# A nanobody against a STAS protein

The target is a sulfate transporter/antisigma-factor antagonist STAS protein from Planctomycetaceae.

Target sequence: MARHLKIFSVEKAAPHLYVTPNGQGASFRYADLQMESNYVRTLVADAKCPYLIIDLSNMTYFGSEFIGALITLGREKKNRGGKVAICAANDNMYDVLKGMSLFKLWPYYASREEAVAAFAAD

Starting nanobody: QVQLQESGGGLVQPGGSLRLSCAASGRISSGDMYSWFRQAPGKEREFVAVAIVFWDIEFYADSVQGRFTVSRDDAKNTVYLQMNSLKPEDTAVYYCAIGRPGGSGRLFSYWGQGTQVTVSS

Computed backbone of the complex, before any changes:
């Protein structure tokens, strides 16, 4: 059964999986975040899309719960031998993630298109 | 308001171990991140480890992955950093921090005074 997601937008375009969190603030229910994150993690586990692209273009604010969700998704893909990229963060979000050294594990690109190009040059 | 007090630093030989503690004096919510940073003389402060309460997960800088473990004791409002297989490049002042990342660009809101760790060859 196809899931209607409120927090994440997911697009499969093999070999890429695009995950776009839609967070304009902390107005969602934590149970919904947990449920959607677990569902998206099952999609990330699918070997048909070895490249995960986490697109932050629709995030203007997030708390530790979103940062944790992104970490769990990236770990799921990496544990299955895939690759992860993060893209399109605004300046504030970029600074937070860079300050946590996240980009040393998963490379950052300005756009989806740049992430795709980088994976193609692999 | 949260006040943080680190302890457990000291001088240790390469390959040795230390356990740092960070006691928090205020209430800590499930939305917080409990983290450790370090700063060597003449260098920028760098991230070491974080415990993310909501997901009950930990995340580490590459340079310490597999050697350091962050943990917490919620009953004591205390965060720990267990440091094993220490190397001279781990020499730094270690800071405990608790924060809520947000739209302001601030990574963490509350910081301790720091504790010195020296790994002497």
């Amino acid at each position: 059964m196809a899931r209607h997601l409120k927090i994440f937008s997911v697009e499969k375009a093999a070999p890429h999986l695009y995950v776009t969190p839609n967070g304009q603030g902390a107005s969602f229910r934590y149970a919904d975040l947990q449920m959607e994150s677990n569902y998206v993690r099952t999609l990330v586990a699918d070997a048909k899309c070895p490249y995960l692209i986490i697109d932050l273009s629709n995030m203007t604010y997030f708390g530790s719960e979103f940062i944790g969700a992104l970490i769990t998704l990236g770990r799921e893909k990496k544990n299955r031998g895939g690759k992860v990229a993060i893209c399109a963060a605004n300046d504030n979000m970029y600074d937070v993630l860079k300050g946590m050294s996240l980009f040393k594990l998963w490379p950052y690109y300005a756009s989806r298109e740049e992430a795709v190009a980088a994976f193609a040059a692999d | 308001q949260v006040q943080l007090q680190e302890s457990g630093g000291g001088l240790v030989q390469p390959g040795g171990s230390l356990r740092l503690s960070c006691a928090a004096s205020g209430r800590i919510s499930s939305g917080d991140m409990y983290s450790w940073f370090r700063q060597a003389p003449g260098k920028e402060r760098e991230f070491v480890a974080v415990a993310i309460v909501f997901w009950d997960i930990e995340f580490y800088a590459d340079s310490v992955q597999g050697r350091f473990t962050v943990s917490r004791d919620d009953a004591k409002n205390t965060v720990y950093l267990q440091m094993n297989s220490l190397k001279p490049e781990d020499t730094a002042v270690y800071y405990c921090a608790i924060g809520r990342p947000g739209g302001s660009g601030r990574l963490f809101s509350y910081w301790g005074q720091g504790t010195q760790v020296t790994v002497s060859s």

The site centers on the target's helix from Ser64 to Arg75, flanked by Tyr30 to Ser37 and by the hydrophobic Val96, Met100, Leu102 and Leu105. All three nanobody CDR loops touch the site, as does framework Phe47. Numbering is sequential along each chain and follows no antibody scheme.

Every structure and outcome here is computed, not measured. Each variant edits the best nanobody so far, called the reference, and is compared with it.

## CDR2 and CDR3 around the central helix

Phe54→Ile in CDR2 with Leu107→Arg in CDR3 comes out far behind in the prediction. The original residues rest against the target's Tyr30 and Glu65, and its Val96, respectively. The variant cannot be placed reliably. A charge beside nonpolar Val96 may be costly, but either edit could be responsible.

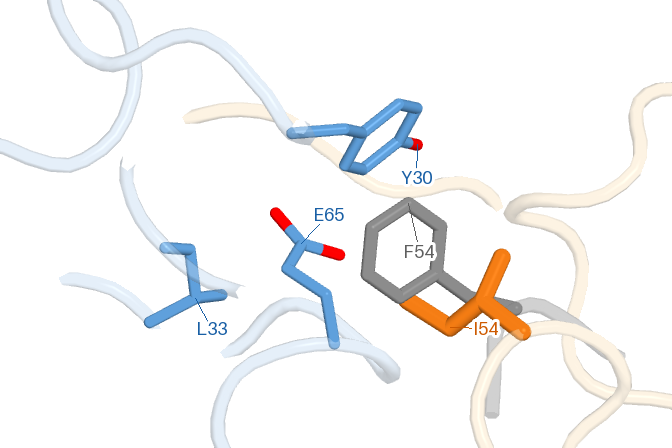
Phe54→Ile near target Tyr30, Leu33 and Glu65, with the old side chain gray, the new one orange and target residues blue. Throughout, dashed lines are the polar contacts of just the one model drawn; a bond that most other predictions lack is treated as absent in the text.

Pro101→Val with Ser104→Gln, both in CDR3, is predicted to weaken binding greatly. In the reference, Pro101 lies against target Gly63 and Ser104 grazes target Asn92. No dependable complex emerges for the variant. Proline restricts the backbone, so its removal may unsettle the loop, although the edits are not separated.

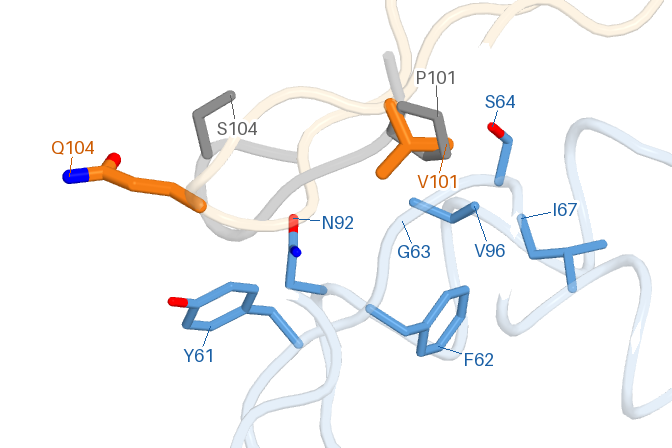
Pro101→Val and Ser104→Gln near target Gly63, Asn92 and Val96.

For Ile52→Phe in CDR2 with Gly103→Ser in CDR3, the predicted effect is positive. Position 52 keeps target Ile67 and Gly68 and trades Ser64 for Ile71. Gly68 has no side chain, which plausibly leaves room for a ring between the isoleucines. Position 103 loses its faint touch on target Tyr61, and binder Met33 leaves Ile67. The ring is an appealing but unproven explanation, and both edits enter the reference.

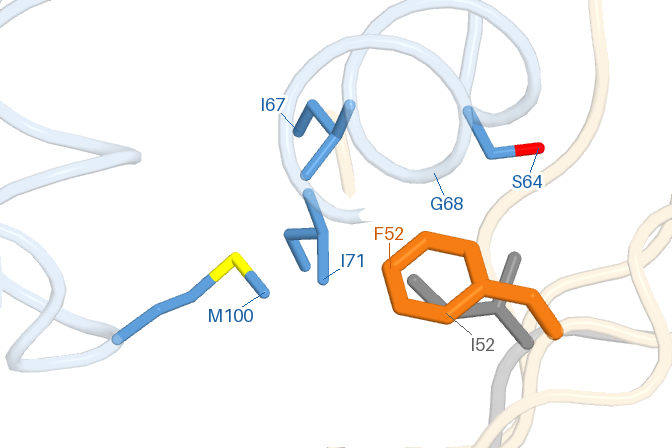
Ile52→Phe near target Ile67, Gly68 and Ile71.

Trp55→Phe in CDR2 is predicted to be deleterious. Tryptophan spans target Leu33, Gln34, Ser37, Gly68 and Ala69 and hydrogen-bonds to the backbone of Glu65. Phenylalanine touches Glu65 but loses that bond, along with Gln34 and Ser37. Its smaller ring has no NH donor, which probably explains the cost.

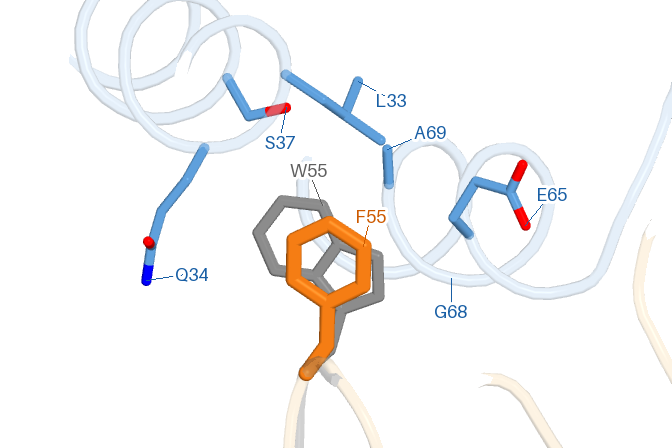
Trp55→Phe near target Gln34, Ser37 and Glu65.

Pro101→Leu alone has a large negative predicted effect. The proline now rests on target Glu65, whereas the leucine variant has no trustworthy binding position. A branched aliphatic side chain may suit this polar spot, or the loop's shape, poorly.

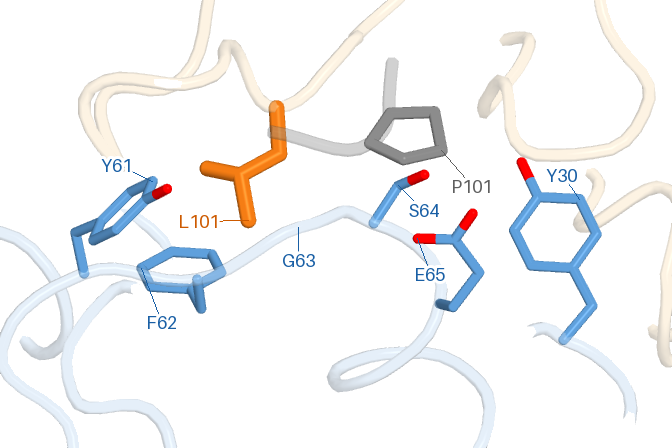
Pro101→Leu, laid onto the earlier design's pose, near target Gly63, Ser64 and Glu65.

Leu107→Ile is predicted to be neutral, and the reference keeps leucine. Contacts with target Phe62 and Ile67 give way to one with Gly63, while Val96 is retained. Either isomer seems able to cover this nonpolar patch.

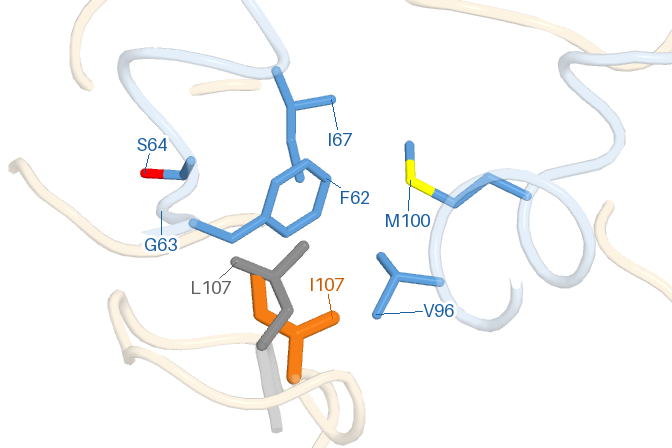
Leu107→Ile near target Phe62, Gly63, Ile67 and Val96.

Combining Trp55→Leu with Pro101→Trp puts the variant far behind in the prediction. Both original residues engage target Glu65, and the new complex is too uncertain to read. Leucine cannot supply tryptophan's side-chain hydrogen bond, and a bulky ring at 101 may crowd the loop. Either could matter.

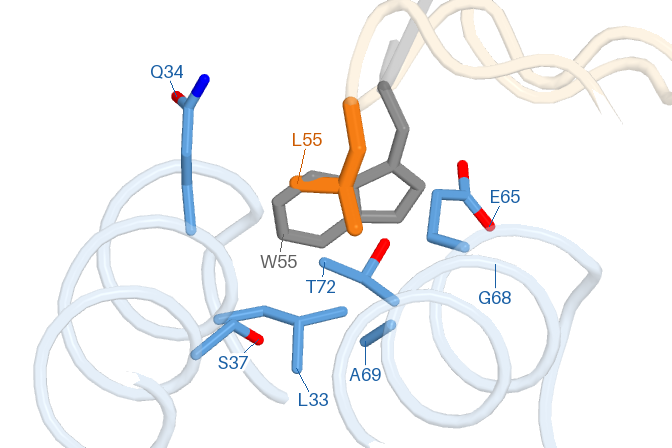
Trp55→Leu near target Gln34, Glu65 and Gly68.

## The surface around target Tyr30, Gln34 and Ser64

Phe54→Leu is predicted to strengthen binding and joins the reference. Leucine stays against target Tyr30 and adds both packing and a backbone hydrogen bond with Gln34. Binder Val50 also reaches target Met100, and Trp55 reaches target Thr72. The smaller side chain may let CDR2 settle closer.

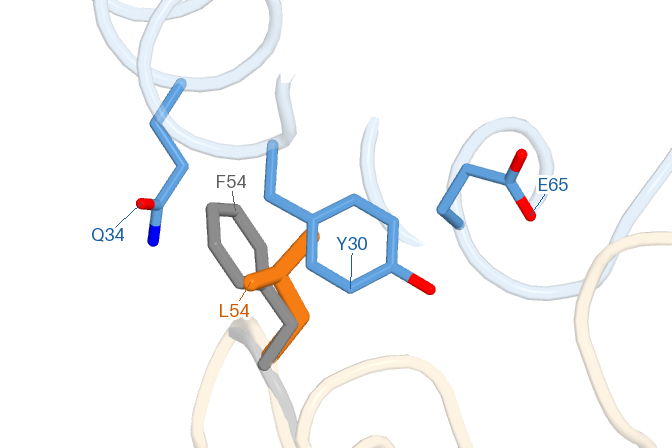
Phe54→Leu near target Tyr30, Gln34 and Glu65.

Trp55→Phe with Ser109→Asp in CDR3 is predicted to be strongly deleterious. Position 55 loses target Thr72 and the bond to Glu65, and binder Val50 leaves Met100. Neither residue at 109 touches the target consistently, so the contacts do not reveal what the added charge contributes.

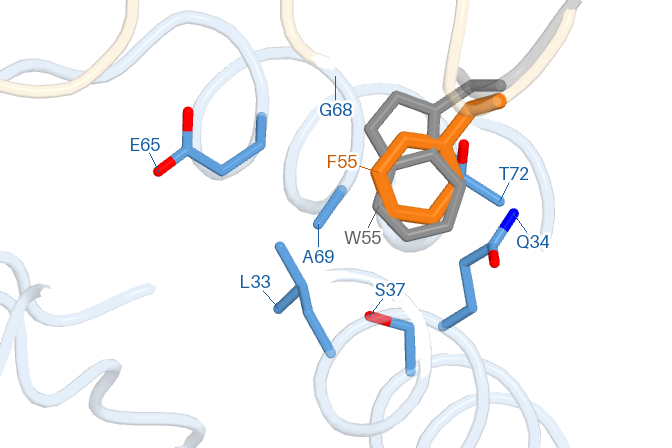
Trp55→Phe near target Glu65, Ala69 and Thr72.

Gly31→Leu in CDR1 with Pro101→His comes out ahead in the prediction, and both are carried forward. Position 31 gives up its backbone hydrogen bond to target Ser64, and His101 only brushes Ser64 and Glu65. Binder Asp32, however, now packs against Ser64 and hydrogen-bonds to it. Leu54 leaves target Gln34, moving its backbone bond to Tyr30, and Val50 loses Met100. The benefit may come from loop rearrangement and cannot be assigned to either edit.

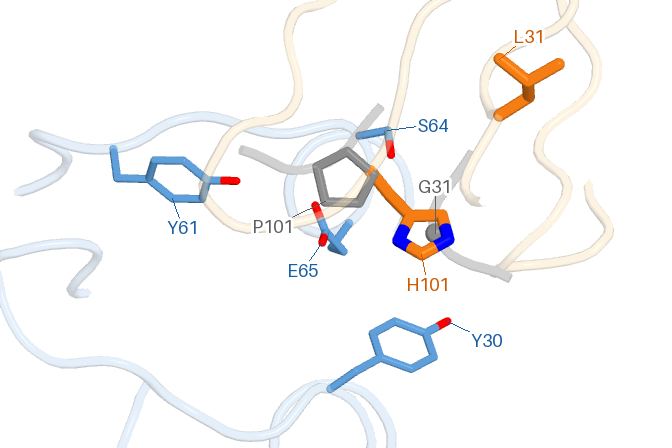
Gly31→Leu and Pro101→His near target Tyr30, Tyr61, Ser64 and Glu65.

With Trp55→Phe and the CDR3 edit Phe108→Ile, predicted binding weakens sharply. Position 55 gains target Leu33 but loses Gln34, Ser37, Thr72 and the Glu65 bond, while position 108 lets go of target Met100. Binder Asp32 also leaves Ser64. New contacts, including binder Leu107 against Met100, apparently cannot offset shrinking two aromatic side chains.

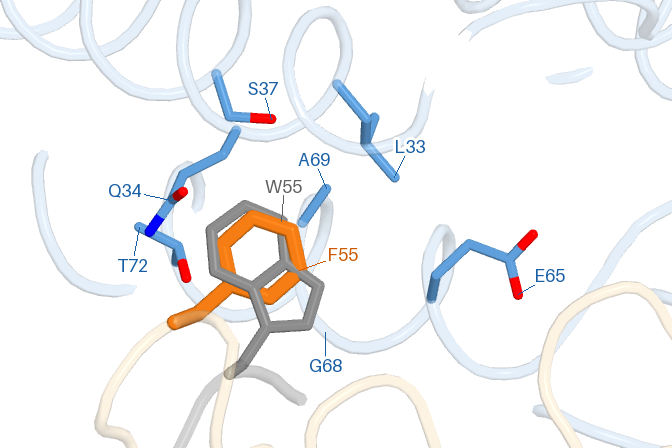
Trp55→Phe near target Leu33, Gly68 and Ala69.

The predicted effect of Asp32→Ser in CDR1 is negative. Serine still hydrogen-bonds to target Ser64 but no longer packs against it. Binder Met33 loses target Ile67 and Met100, and Leu54 loses its bond to Tyr30, although Trp55 gains target Leu33. Aspartate may therefore help position its neighbors as well as supply a bond.

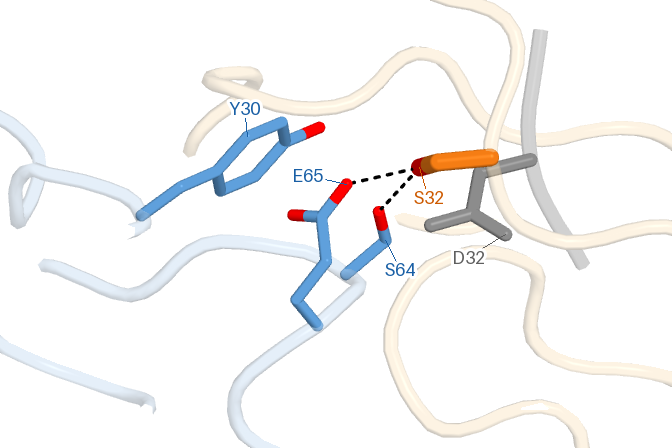
Asp32→Ser near target Tyr30, Ser64 and Glu65.

## Along the target helix from Ile71 to Glu65

Phe59→Trp in CDR2 comes out about level in the prediction and is not kept. Both rings cover target Ile71, Leu102 and Leu105. Tryptophan adds target Trp106 and a hydrogen bond to the Met100 backbone, while binder Ile57 gains Gly68. The contacts do not explain why these additions bring no advantage.

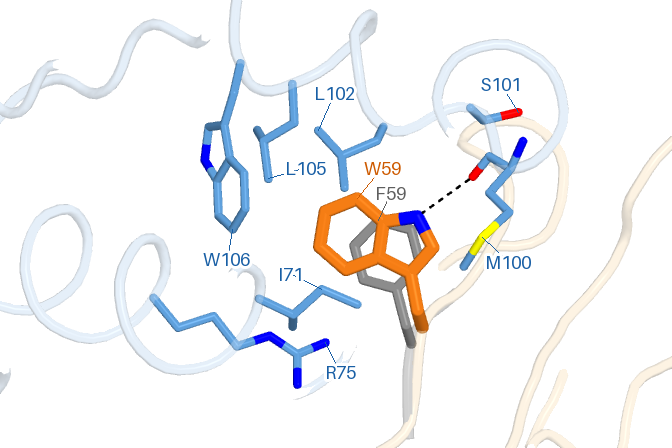
Phe59→Trp near target Ile71, Met100, Leu102, Leu105 and Trp106.

Ile57→Leu in CDR2 with Gly102→Ser in CDR3 is predicted to be highly deleterious. In the reference, Ile57 touches target Ile71, and the Gly102 backbone hydrogen-bonds to target Tyr61 and Glu65. The variant finds no reliable placement. Glycine may permit a turn that serine resists, though altered branching at 57 could also contribute.

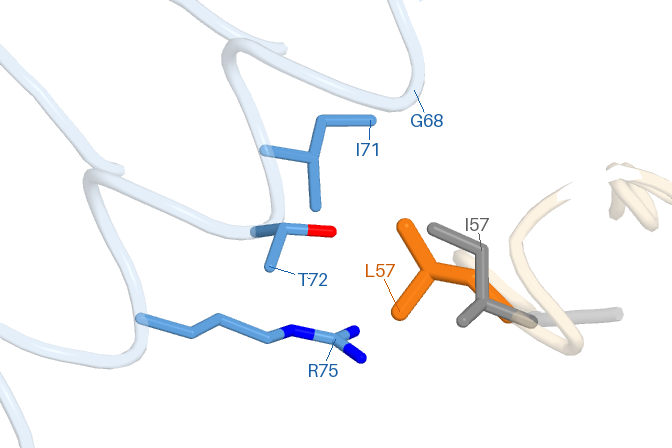
Ile57→Leu near target Gly68, Ile71, Thr72 and Arg75.

Ser30→Gly in CDR1 with Trp55→Phe falls far behind in the prediction. Binder position 30 makes no lasting contact before or after. Position 55 gains target Leu33 but again loses Thr72 and the Glu65 bond. Binder Asp32 stops packing against Ser64, and Leu54 shifts its bond back to target Gln34. Every phenylalanine variant at 55 lacks the Glu65 bond, making this a likely shared cause, though a more flexible CDR1 may add to the cost here.

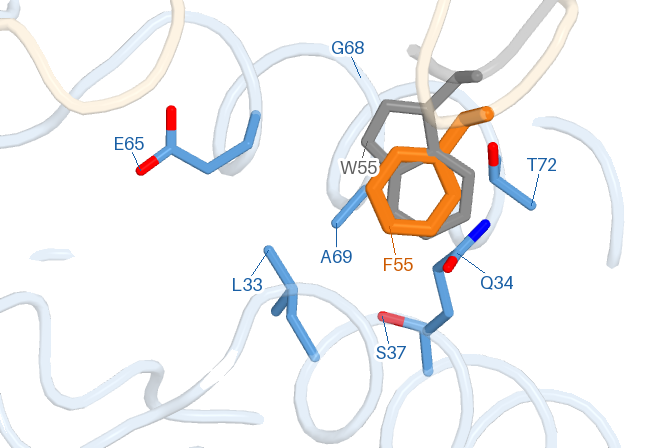
Trp55→Phe near target Leu33, Gln34, Glu65 and Thr72.

## The whole interface

The best design carries Gly31→Leu, Ile52→Phe, Phe54→Leu, Pro101→His and Gly103→Ser. It comes out far ahead of the start in the prediction, with a confidently modelled interface.

Final nanobody: QVQLQESGGGLVQPGGSLRLSCAASGRISSLDMYSWFRQAPGKEREFVAVAFVLWDIEFYADSVQGRFTVSRDDAKNTVYLQMNSLKPEDTAVYYCAIGRHGSSGRLFSYWGQGTQVTVSS

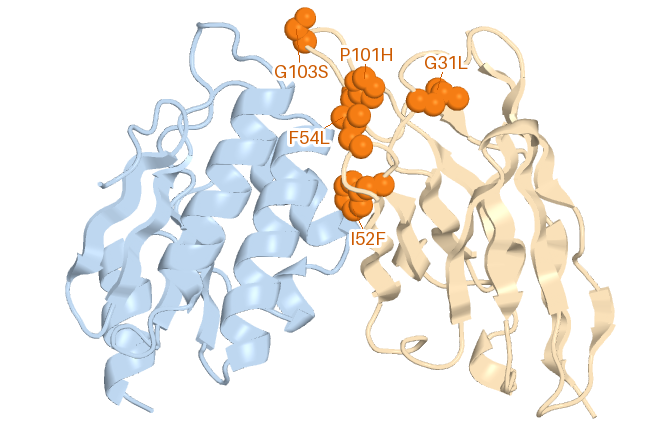
The final complex, with the target pale blue, the binder pale orange and side chains that differ from the start as orange spheres.

The predictions favor a hydrophobic CDR2 laid across the target's central helix. They prefer tryptophan at binder position 55, bridging two helices and bonding to the Glu65 backbone, and leucine at 54 beside target Tyr30. Binder Phe52, Ile57 and either phenylalanine or tryptophan at 59 cover target Ile71. Leucine or isoleucine at 107 covers target Val96, while binder Met33, Phe47 and Phe108 meet Met100. Polar contacts come from binder Asp32, with target Ser64, and from the backbones of Leu54, Glu58 and Gly102.

The predictions argue against phenylalanine at 55, serine at 32 and leucine at 101, although histidine at 101 is accommodated alongside Leu31. Arginine at 107, serine at 102 and isoleucine at 108 also deserve caution in the binder, with less certainty because each appears only with a second edit.